Q: The target is the 6-Cys domain of gametocyte surface protein P230 from Plasmodium falciparum.

Target sequence: EIHGCDFTGKYSHLFTYSKKPLPNDDDICNVTIGNNTFSGFACLSHFELKPNNCFSSVYDYNEANKVKKLFDLSTKVELDHIKQNTSGYTLSYIIFNKESTKLKFSCTCSSNYSNYTIRITFDPNYIIPEPQ

Starting minibinder: MKLSWKVKSQIYALQAMIVLVDLGFYEAFEEFKKANTEEEYYKVLESYRDKVAKKAKENGEEHLFKEYDKSLKKLREELNQ

Predicted starting complex, target first:
């Protein structure tokens, strides 16, 4: 399970939040994560990522949503962006390891008609229960 | 998924699970709920390998099987370390 946001509506089995895009619709998916929590979002391939190359660049909440390179905010993060051309979506994912600083940042999956934002709050003291 | 997996193992498992959704094998996710170890998660994925191959061929989407099989092999390699 990804503690994140499926903005395609196709992957409700994989994400903690899933929503099929609707015309003239905006939404904010708020996610709180700790270290070693796998997070991310899925976006339809015809939607635009804002900032471009998210999560490599993000809107930094702590500096009035200025665009920042995530690696300037943390060196303790792994991230990637995967485009699945044949399935019509993109996936951006992120995981922190041993980061000690609270961070809050966002990325938007945007079209001419709809904006869907993932807002991640990273808290090094946040513990997600692990089913076992 | 268990948090004790290496980051690469989590990525490979996720990529395989996406293929299961894309081909409509939603029942696999009830099986994942019952899995308690990395090996058990792998066994569920492996048990769908032939079904994925058949469905992908029927749909003309054989690249999805290639992605699934590649992800499975990579996951196995990470689990053997």
């Amino acid at each position: 399970e990804i503690h994140g946001c499926d903005f395609t509506g196709k992957y409700s089995h994989l994400f903690t939040y899933s929503k099929k895009p609707l015309p003239n619709d905006d939404d904010i998916c708020n996610v709180t994560i700790g270290n070693n929590t796998f997070s991310g979002f899925a976006c339809l391939s015809h939607f635009e990522l804002k900032p471009n190359n998210c999560f490599s660049s993000v809107y930094d909440y702590n500096e009035a949503n200025k665009v920042k390179k995530l690696f300037d905010l943390s060196t303790k993060v792994e991230l990637d962006h995967i485009k699945q051309n044949t399935s019509g979506y993109t996936l951006s994912y992120i995981i922190f390891n041993k980061e000690s600083t609270k961070l809050k940042f966002s990325c938007t999956c945007s079209s001419n008609y709809s904006n869907y934002t993932i807002r991640i709050t990273f808290d090094p003291n946040y513990i997600i229960p692990e089913p076992q | 998924m268990k948090l004790s997996w290496k980051v690469k193992s989590q990525i490979y498992a996720l990529q395989a699970m996406i293929v299961l959704v894309d081909l409509g094998f939603y029942e696999a996710f009830e099986e994942f709920k019952k899995a308690n170890t990395e090996e058990e998660y792998y066994k569920v994925l492996e048990s769908y390998r032939d079904k994925v191959a058949k469905k992908a061929k029927e749909n003309g989407e054989e690249h999805l099987f290639k992605e699934y099989d590649k992800s499975l092999k990579k996951l196995r390699e990470e689990l053997n370390q």

A: The structures and outcomes discussed here are a model's predictions, plausible but not verified by experiment.

Q: What happens with I to K at position 11, V to I at 21 and D to E at 22 of the binder?

A: Predicted binding is about unchanged, so the starting design stays. On the first helix, K11 gives up contact with target F38 for a salt bridge with target D80. I21 adds contact with target L14, and E22 keeps the hydrogen bonds to target Y11 and S87. The binder shifts, and gains and losses may cancel.

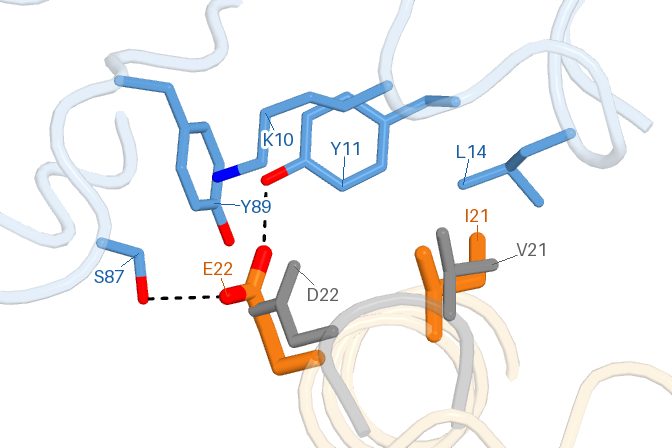
D to E at position 22 and V to I at 21, with old side chains gray, new ones orange, and target residues, including Y11, L14 and S87, blue. Throughout, dashed lines are the polar contacts of just the one model drawn; the text follows the consensus of the predictions, so the two can differ.

Q: And I to L at position 11, D to Y at 22 and L to H at 64?

A: This design scores below the start. L11 still touches target F38 and Y93, and H64 on the fourth helix gains hydrogen bonds to target T86 and S87. However, Y22 loses the aspartate's bonds to target Y11 and S87, which may outweigh that gain.

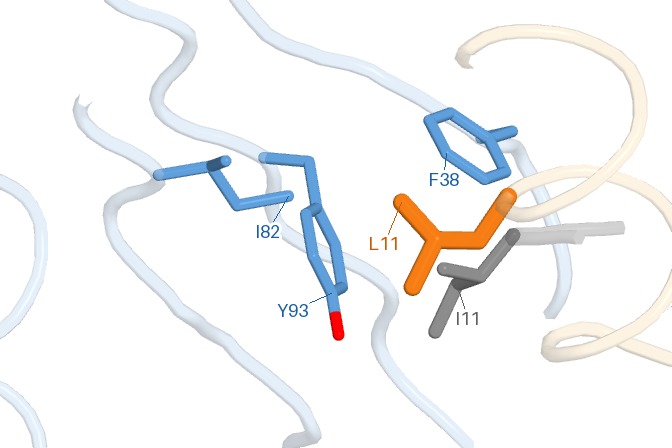
I to L at position 11, beside target F38, I82 and Y93.

Q: What about L to R at position 3 and K to R at 55?

A: The pair is predicted to be very damaging. Neither original residue, in a loop and the third helix respectively, holds the target steadily. The new binder cannot be placed reliably, so contacts do not explain the loss.

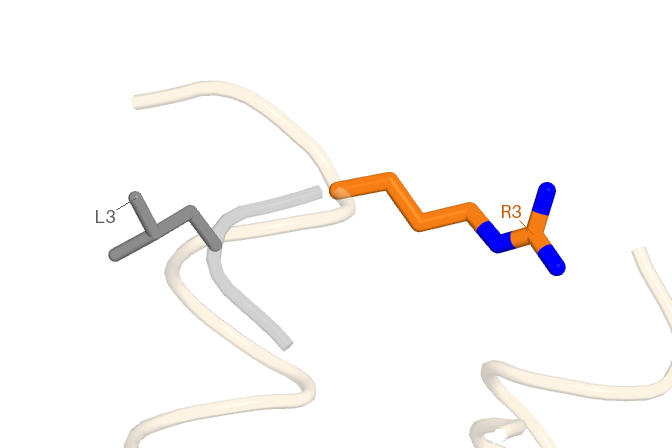
L to R at position 3, with the old binder overlaid on the new pose and no target residue nearby.

Q: How do V to K at position 7, D to W at 22 and L to H at 64 fare?

A: They score far below the start, with no trustworthy placement on the target. Lysine puts a charge where valine lay against target I95, and tryptophan removes a hydrogen-bonding carboxylate. Either could contribute.

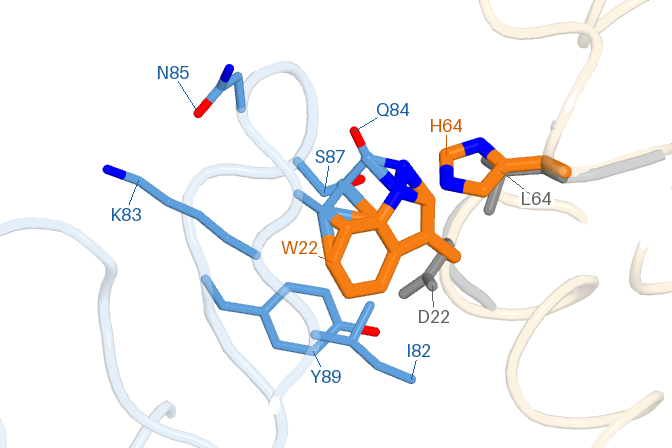
D to W at position 22 and L to H at 64 near target Q84, S87 and Y89, with the old binder overlaid on the new pose.

Q: What follows from L to N at position 3, V to W at 21 and H to N at 63?

A: These are predicted to be tolerated, without displacing the start. N3 and W21 gain hydrogen bonds to the target backbone at F38 and K10, respectively. N63 loses the histidine's bond to target T86, and binder Y26 leaves target H13, perhaps offsetting the gains.

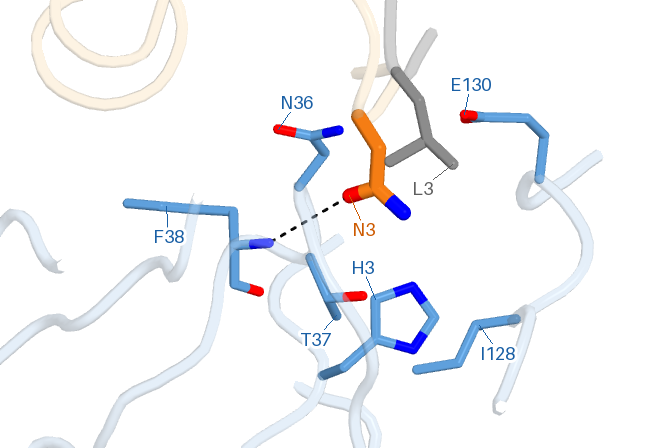
L to N at position 3, near target N36, F38 and E130.

Q: What about K to Y at position 2, I to F at 18 and Y to E at 26?

A: Predicted binding is improved, and all three carry forward in the best design so far. F18 keeps the isoleucine's contacts with target Y11 and Y89 and adds target L14, F15 and L91. Y2 has no lasting contact, while E26 still touches target H13. Fuller hydrophobic packing may help, but no substitution is isolated.

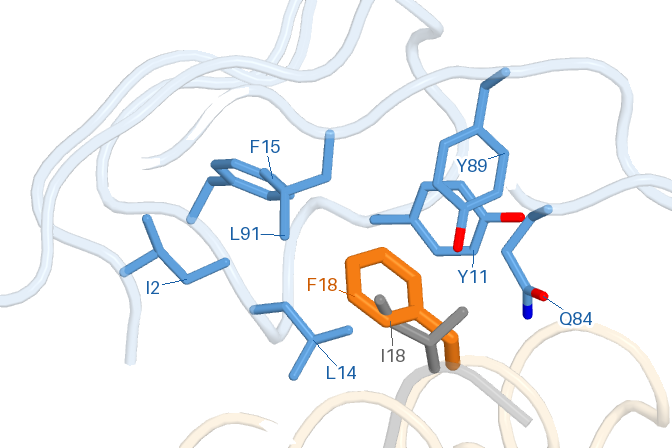
I to F at position 18, among target Y11, L14, F15, Y89 and L91.

Q: From there, what do M to F at position 17 and E to L at 26 do?

A: They greatly reduce predicted binding. F17 and L26 keep their predecessors' partners, target L14 and H13. Elsewhere, binder I11 loses target F38, and binder F18 loses target F15 and L91, so the harm may come indirectly through disturbed packing.

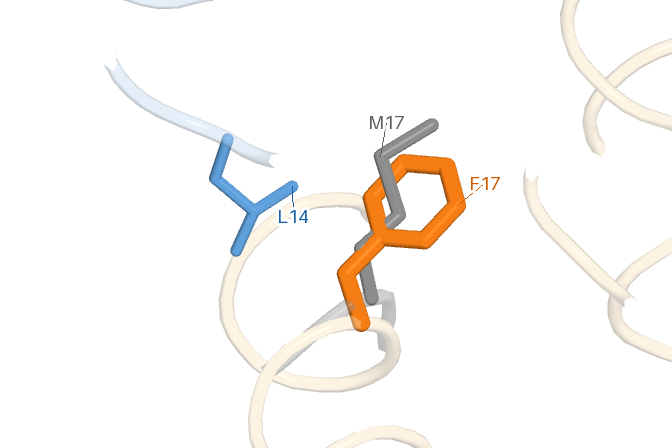
M to F at position 17, beside target L14.

Q: And E to D at position 26, F to E at 29 and L to F at 45?

A: That scores far below the best design so far. On the second helix, the shorter D26 lets go of target H13, and E29 loses the phenylalanine's contact with target L14. A carboxylate probably suits that nonpolar spot poorly. F45 makes no steady contact, though it could affect the binder's fold.

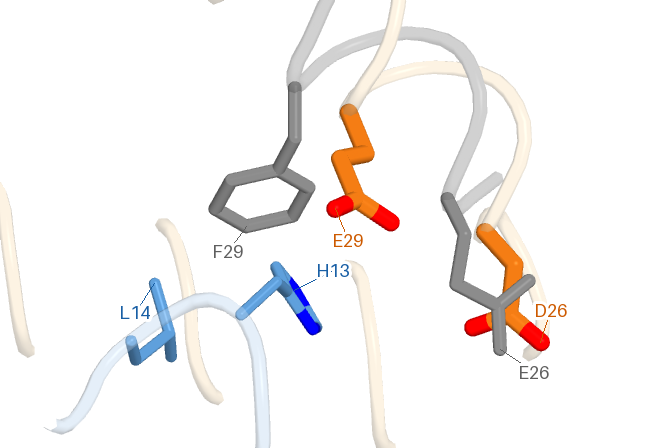
F to E at position 29 and E to D at 26, near target H13 and L14.

Q: How about Q to K at position 15, F to I at 18 and F to L at 32?

A: Predicted binding is essentially unchanged, and the design is not kept. K15 touches target I82 as glutamine did. In a shifted pose, I18 keeps target L91 and trades the ring's other partners for target I82 and Q84. Position 32 has no steady target contact either way.

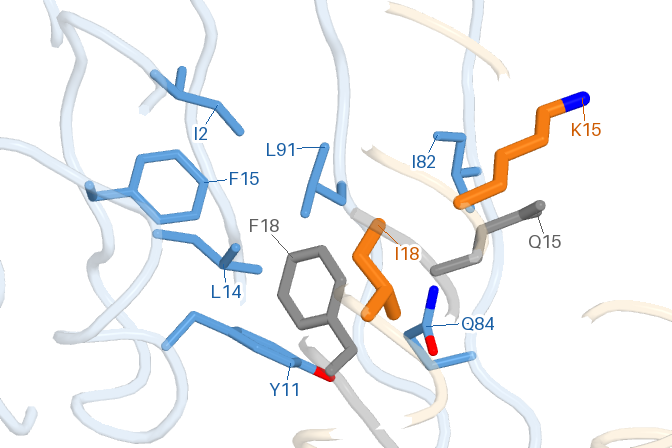
F to I at position 18 and Q to K at 15, near target I82, Q84 and L91.

Q: What if M to Q at position 17 accompanies F to I at 18 and F to L at 32?

A: This combination is predicted to be advantageous and becomes the best design so far. Q17 still touches target L14, and I18 rests on target L14 and L91. The binder shifts, bringing its V7 to target N97 and its I11 to target E78 and I95. The preceding design shares I18 and L32, which points to glutamine at 17, or its retention at 15, as the difference.

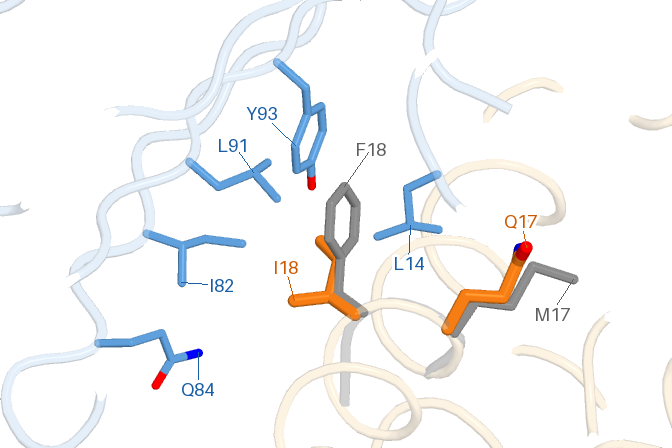
F to I at position 18 and M to Q at 17 near target L14 and L91, with the old binder overlaid on the new pose.

Q: What comes of Y to K at position 2, Q to R at 10 and E to D at 26?

A: Predicted binding is reduced. R10 stays on target F38 and adds a hydrogen bond to the backbone of target N36, while D26 keeps target H13. But K2 loses the tyrosine's contact with target E130, and the newly gained contacts of binder V7 and I11 disappear, which may matter more.

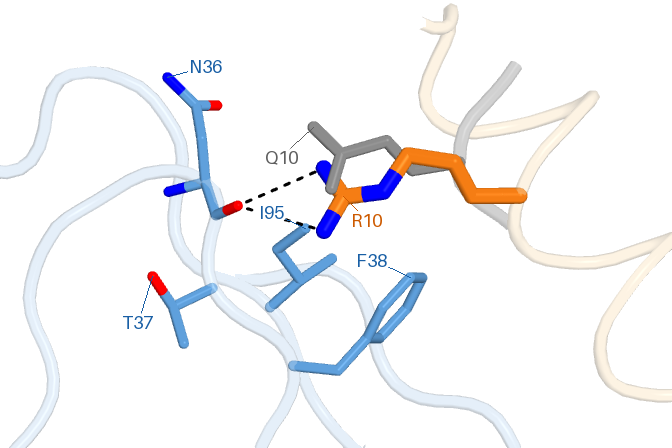
Q to R at position 10, beside target N36, T37 and F38.

Q: And L to V at position 14, E to W at 26 and E to Y at 61?

A: Together they are predicted to be strongly damaging. The smaller V14 keeps target I2 and F38 but no longer reaches target Y93. Y61, in a loop, touches target T86 without the glutamate's hydrogen bond, and W26 remains against target H13. Looser packing and the missing bond are both plausible causes.

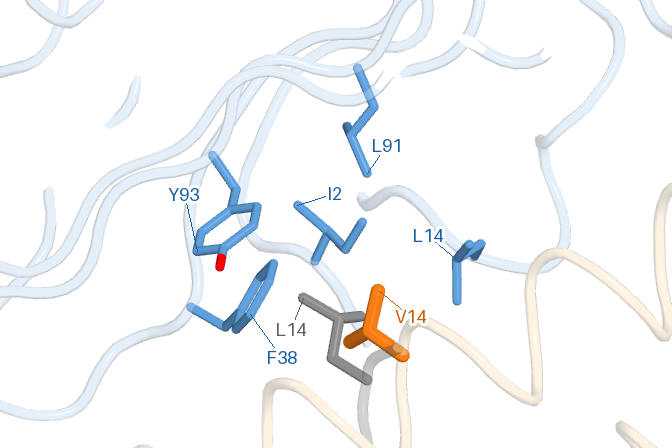
L to V at position 14, among target I2, F38 and Y93.

Q: What about I to M at position 11 with D to Y at 22?

A: Predicted binding is sharply reduced, and the binder's position becomes uncertain. I11 had lain against target F38, E78 and I95, and D22 had hydrogen-bonded to target Y11 and Q84. An aromatic residue at 22 again accompanies a loss, though methionine may share the blame.

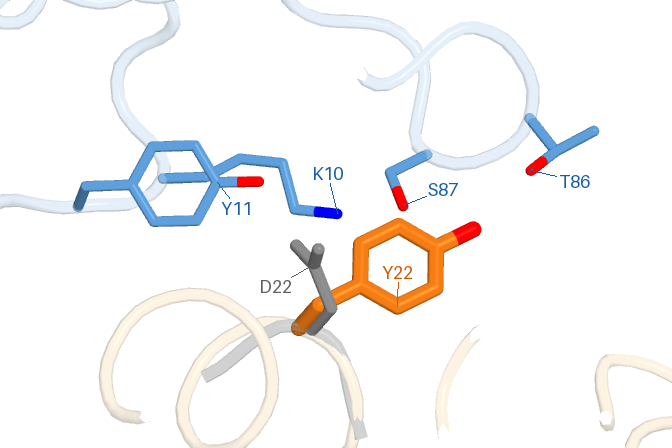
D to Y at position 22 near target K10, Y11 and S87, with the old binder overlaid on the new pose.

Q: How do L to Y at position 14 and I to L at 18 compare?

A: They score about level with the best design so far, which stays. Y14 keeps target I2 and F38, loses target Y93 and hydrogen-bonds to the backbone of target E1. L18 exchanges target L91 for Y11 and I82. This patch seems to accept more than one arrangement of bulky side chains.

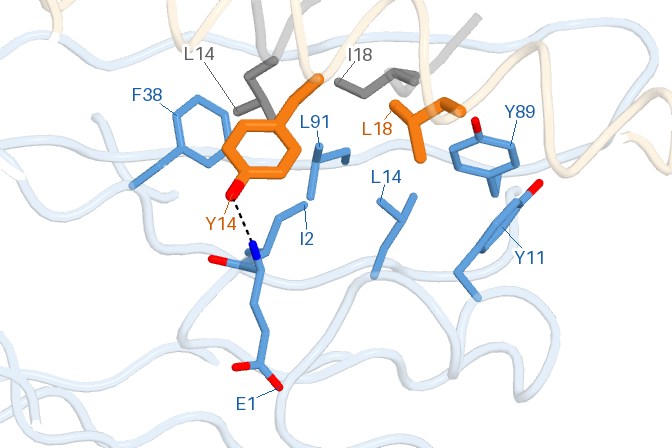
I to L at position 18 and L to Y at 14, near target E1, I2, Y11 and F38.

Q: What happens with V to H at position 7, V to M at 21 and D to N at 22?

A: The design scores far below the best so far, and no dependable pose emerges. Larger residues replace the valines that fitted against target I95 and Y11, and position 22 loses its charge. Their separate effects cannot be told apart.

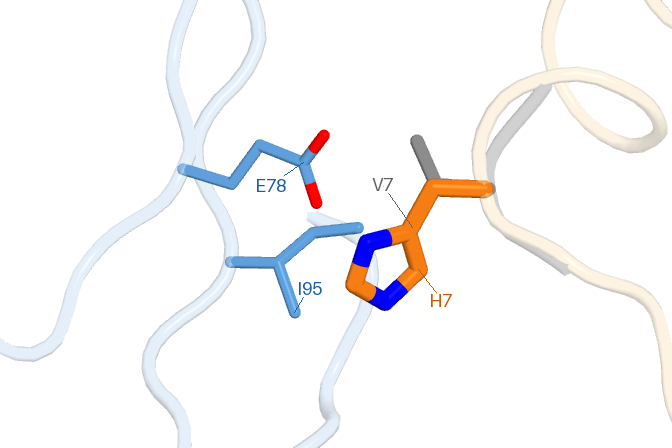
V to H at position 7 near target E78 and I95, with the old binder overlaid on the new pose.

Q: And E to Y at position 26 with K to R at 55?

A: Predicted binding is slightly improved, so both carry forward. Y26 lies against target H13 as glutamate did, and R55 makes no steady contact, leaving the small gain unexplained. R55 being acceptable here suggests that arginine at 3 caused the earlier loss, although the background differs.

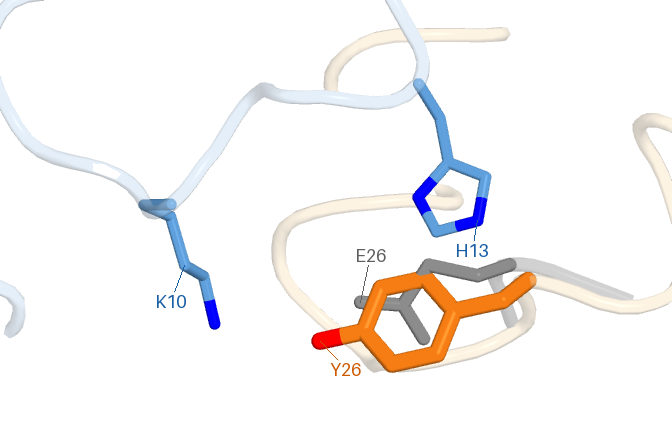
E to Y at position 26, beside target K10 and H13.

Q: What do Y to K at position 2, Q to K at 15 and R to K at 76 do?

A: They are predicted to be damaging. Y2 had lain along target P129, E130 and P131, hydrogen-bonding to the P129 backbone, and lysine keeps none of this. That loss may outweigh the new contact between K15 and target I82. Position 76 remains without a steady partner on the target.

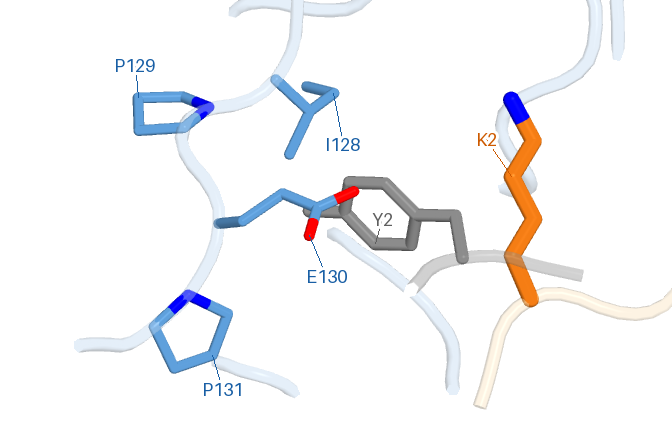
Y to K at position 2, near target P129, E130 and P131.

Q: What if Y to K at position 2 and R to K at 76 come with W to M at 5?

A: Predicted binding is greatly reduced. K2 moves to target Q132, M5 only grazes target E130, and K76 has no lasting contact. As the binder shifts, its V7 loses target I95 and N97, and its Q10 loses target F38. The tyrosine may help hold this end of the first helix in place.

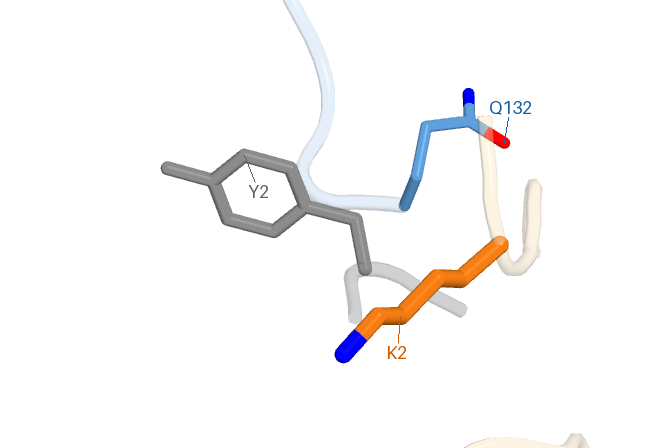
Y to K at position 2 beside target Q132, with the old binder overlaid on the new pose.

Q: And W to M at position 5 with Q to K at 15?

A: These substitutions are predicted to be tolerated, but are not kept. M5 has no steady contact. K15 turns a glancing contact with target D80 into a salt bridge, while binder D22 loses its bond to target Q84. This neutral result suggests that the two preceding losses stem from lysine at 2 or 76, and the contacts point to 2.

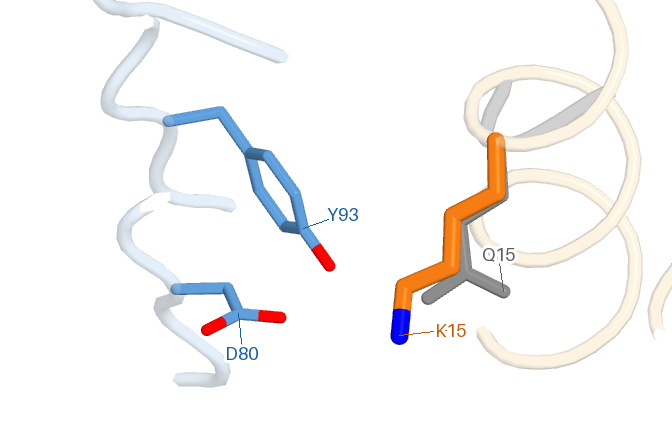
Q to K at position 15, beside target D80 and Y93.

Q: Which design is best overall?

A: It is the one reached with E to Y at position 26 and K to R at 55, and it scores far above the start, with a confidently predicted interface. Positions 18 and 26 have reverted, so the net substitutions are K to Y at position 2, M to Q at 17, F to L at 32 and K to R at 55.

Final sequence: MYLSWKVKSQIYALQAQIVLVDLGFYEAFEELKKANTEEEYYKVLESYRDKVAKRAKENGEEHLFKEYDKSLKKLREELNQ

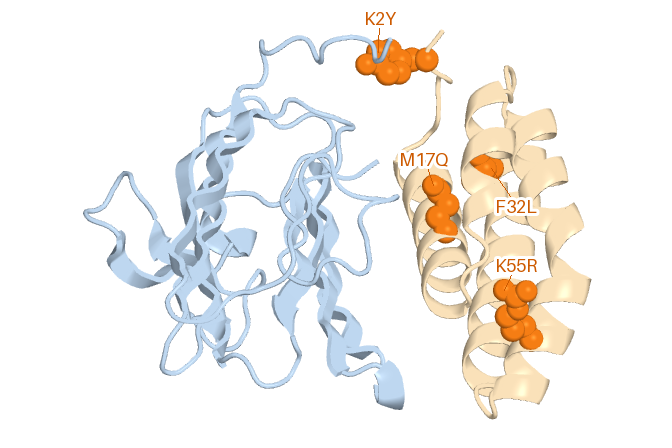
The whole final complex, with the target pale blue, the binder pale orange and side chains that differ from the start as orange spheres.

Q: What does this target want from a binder?

A: The predictions favor a hydrophobic face on the first helix, with V7, I11, L14, I18 and V21 covering the target surface around I95, F38, Y93, L91 and L14. There is some latitude, as designs with lysine at 11, tyrosine at 14 or other nonpolar residues at 18 and 21 hold their level.

Around that face, they favor tyrosine at 2 against target P129 to P131, glutamine at 17, and a carboxylate at 22 that hydrogen-bonds to target Y11. Binder Y26 and F29 cover target H13, and binder E61 bonds to target T86.

They disfavor lysine or histidine at 7, valine at 14, aromatic residues or asparagine at 22, glutamate at 29 and a return to lysine at 2. Because the substitutions come in groups, each of these preferences is an inference.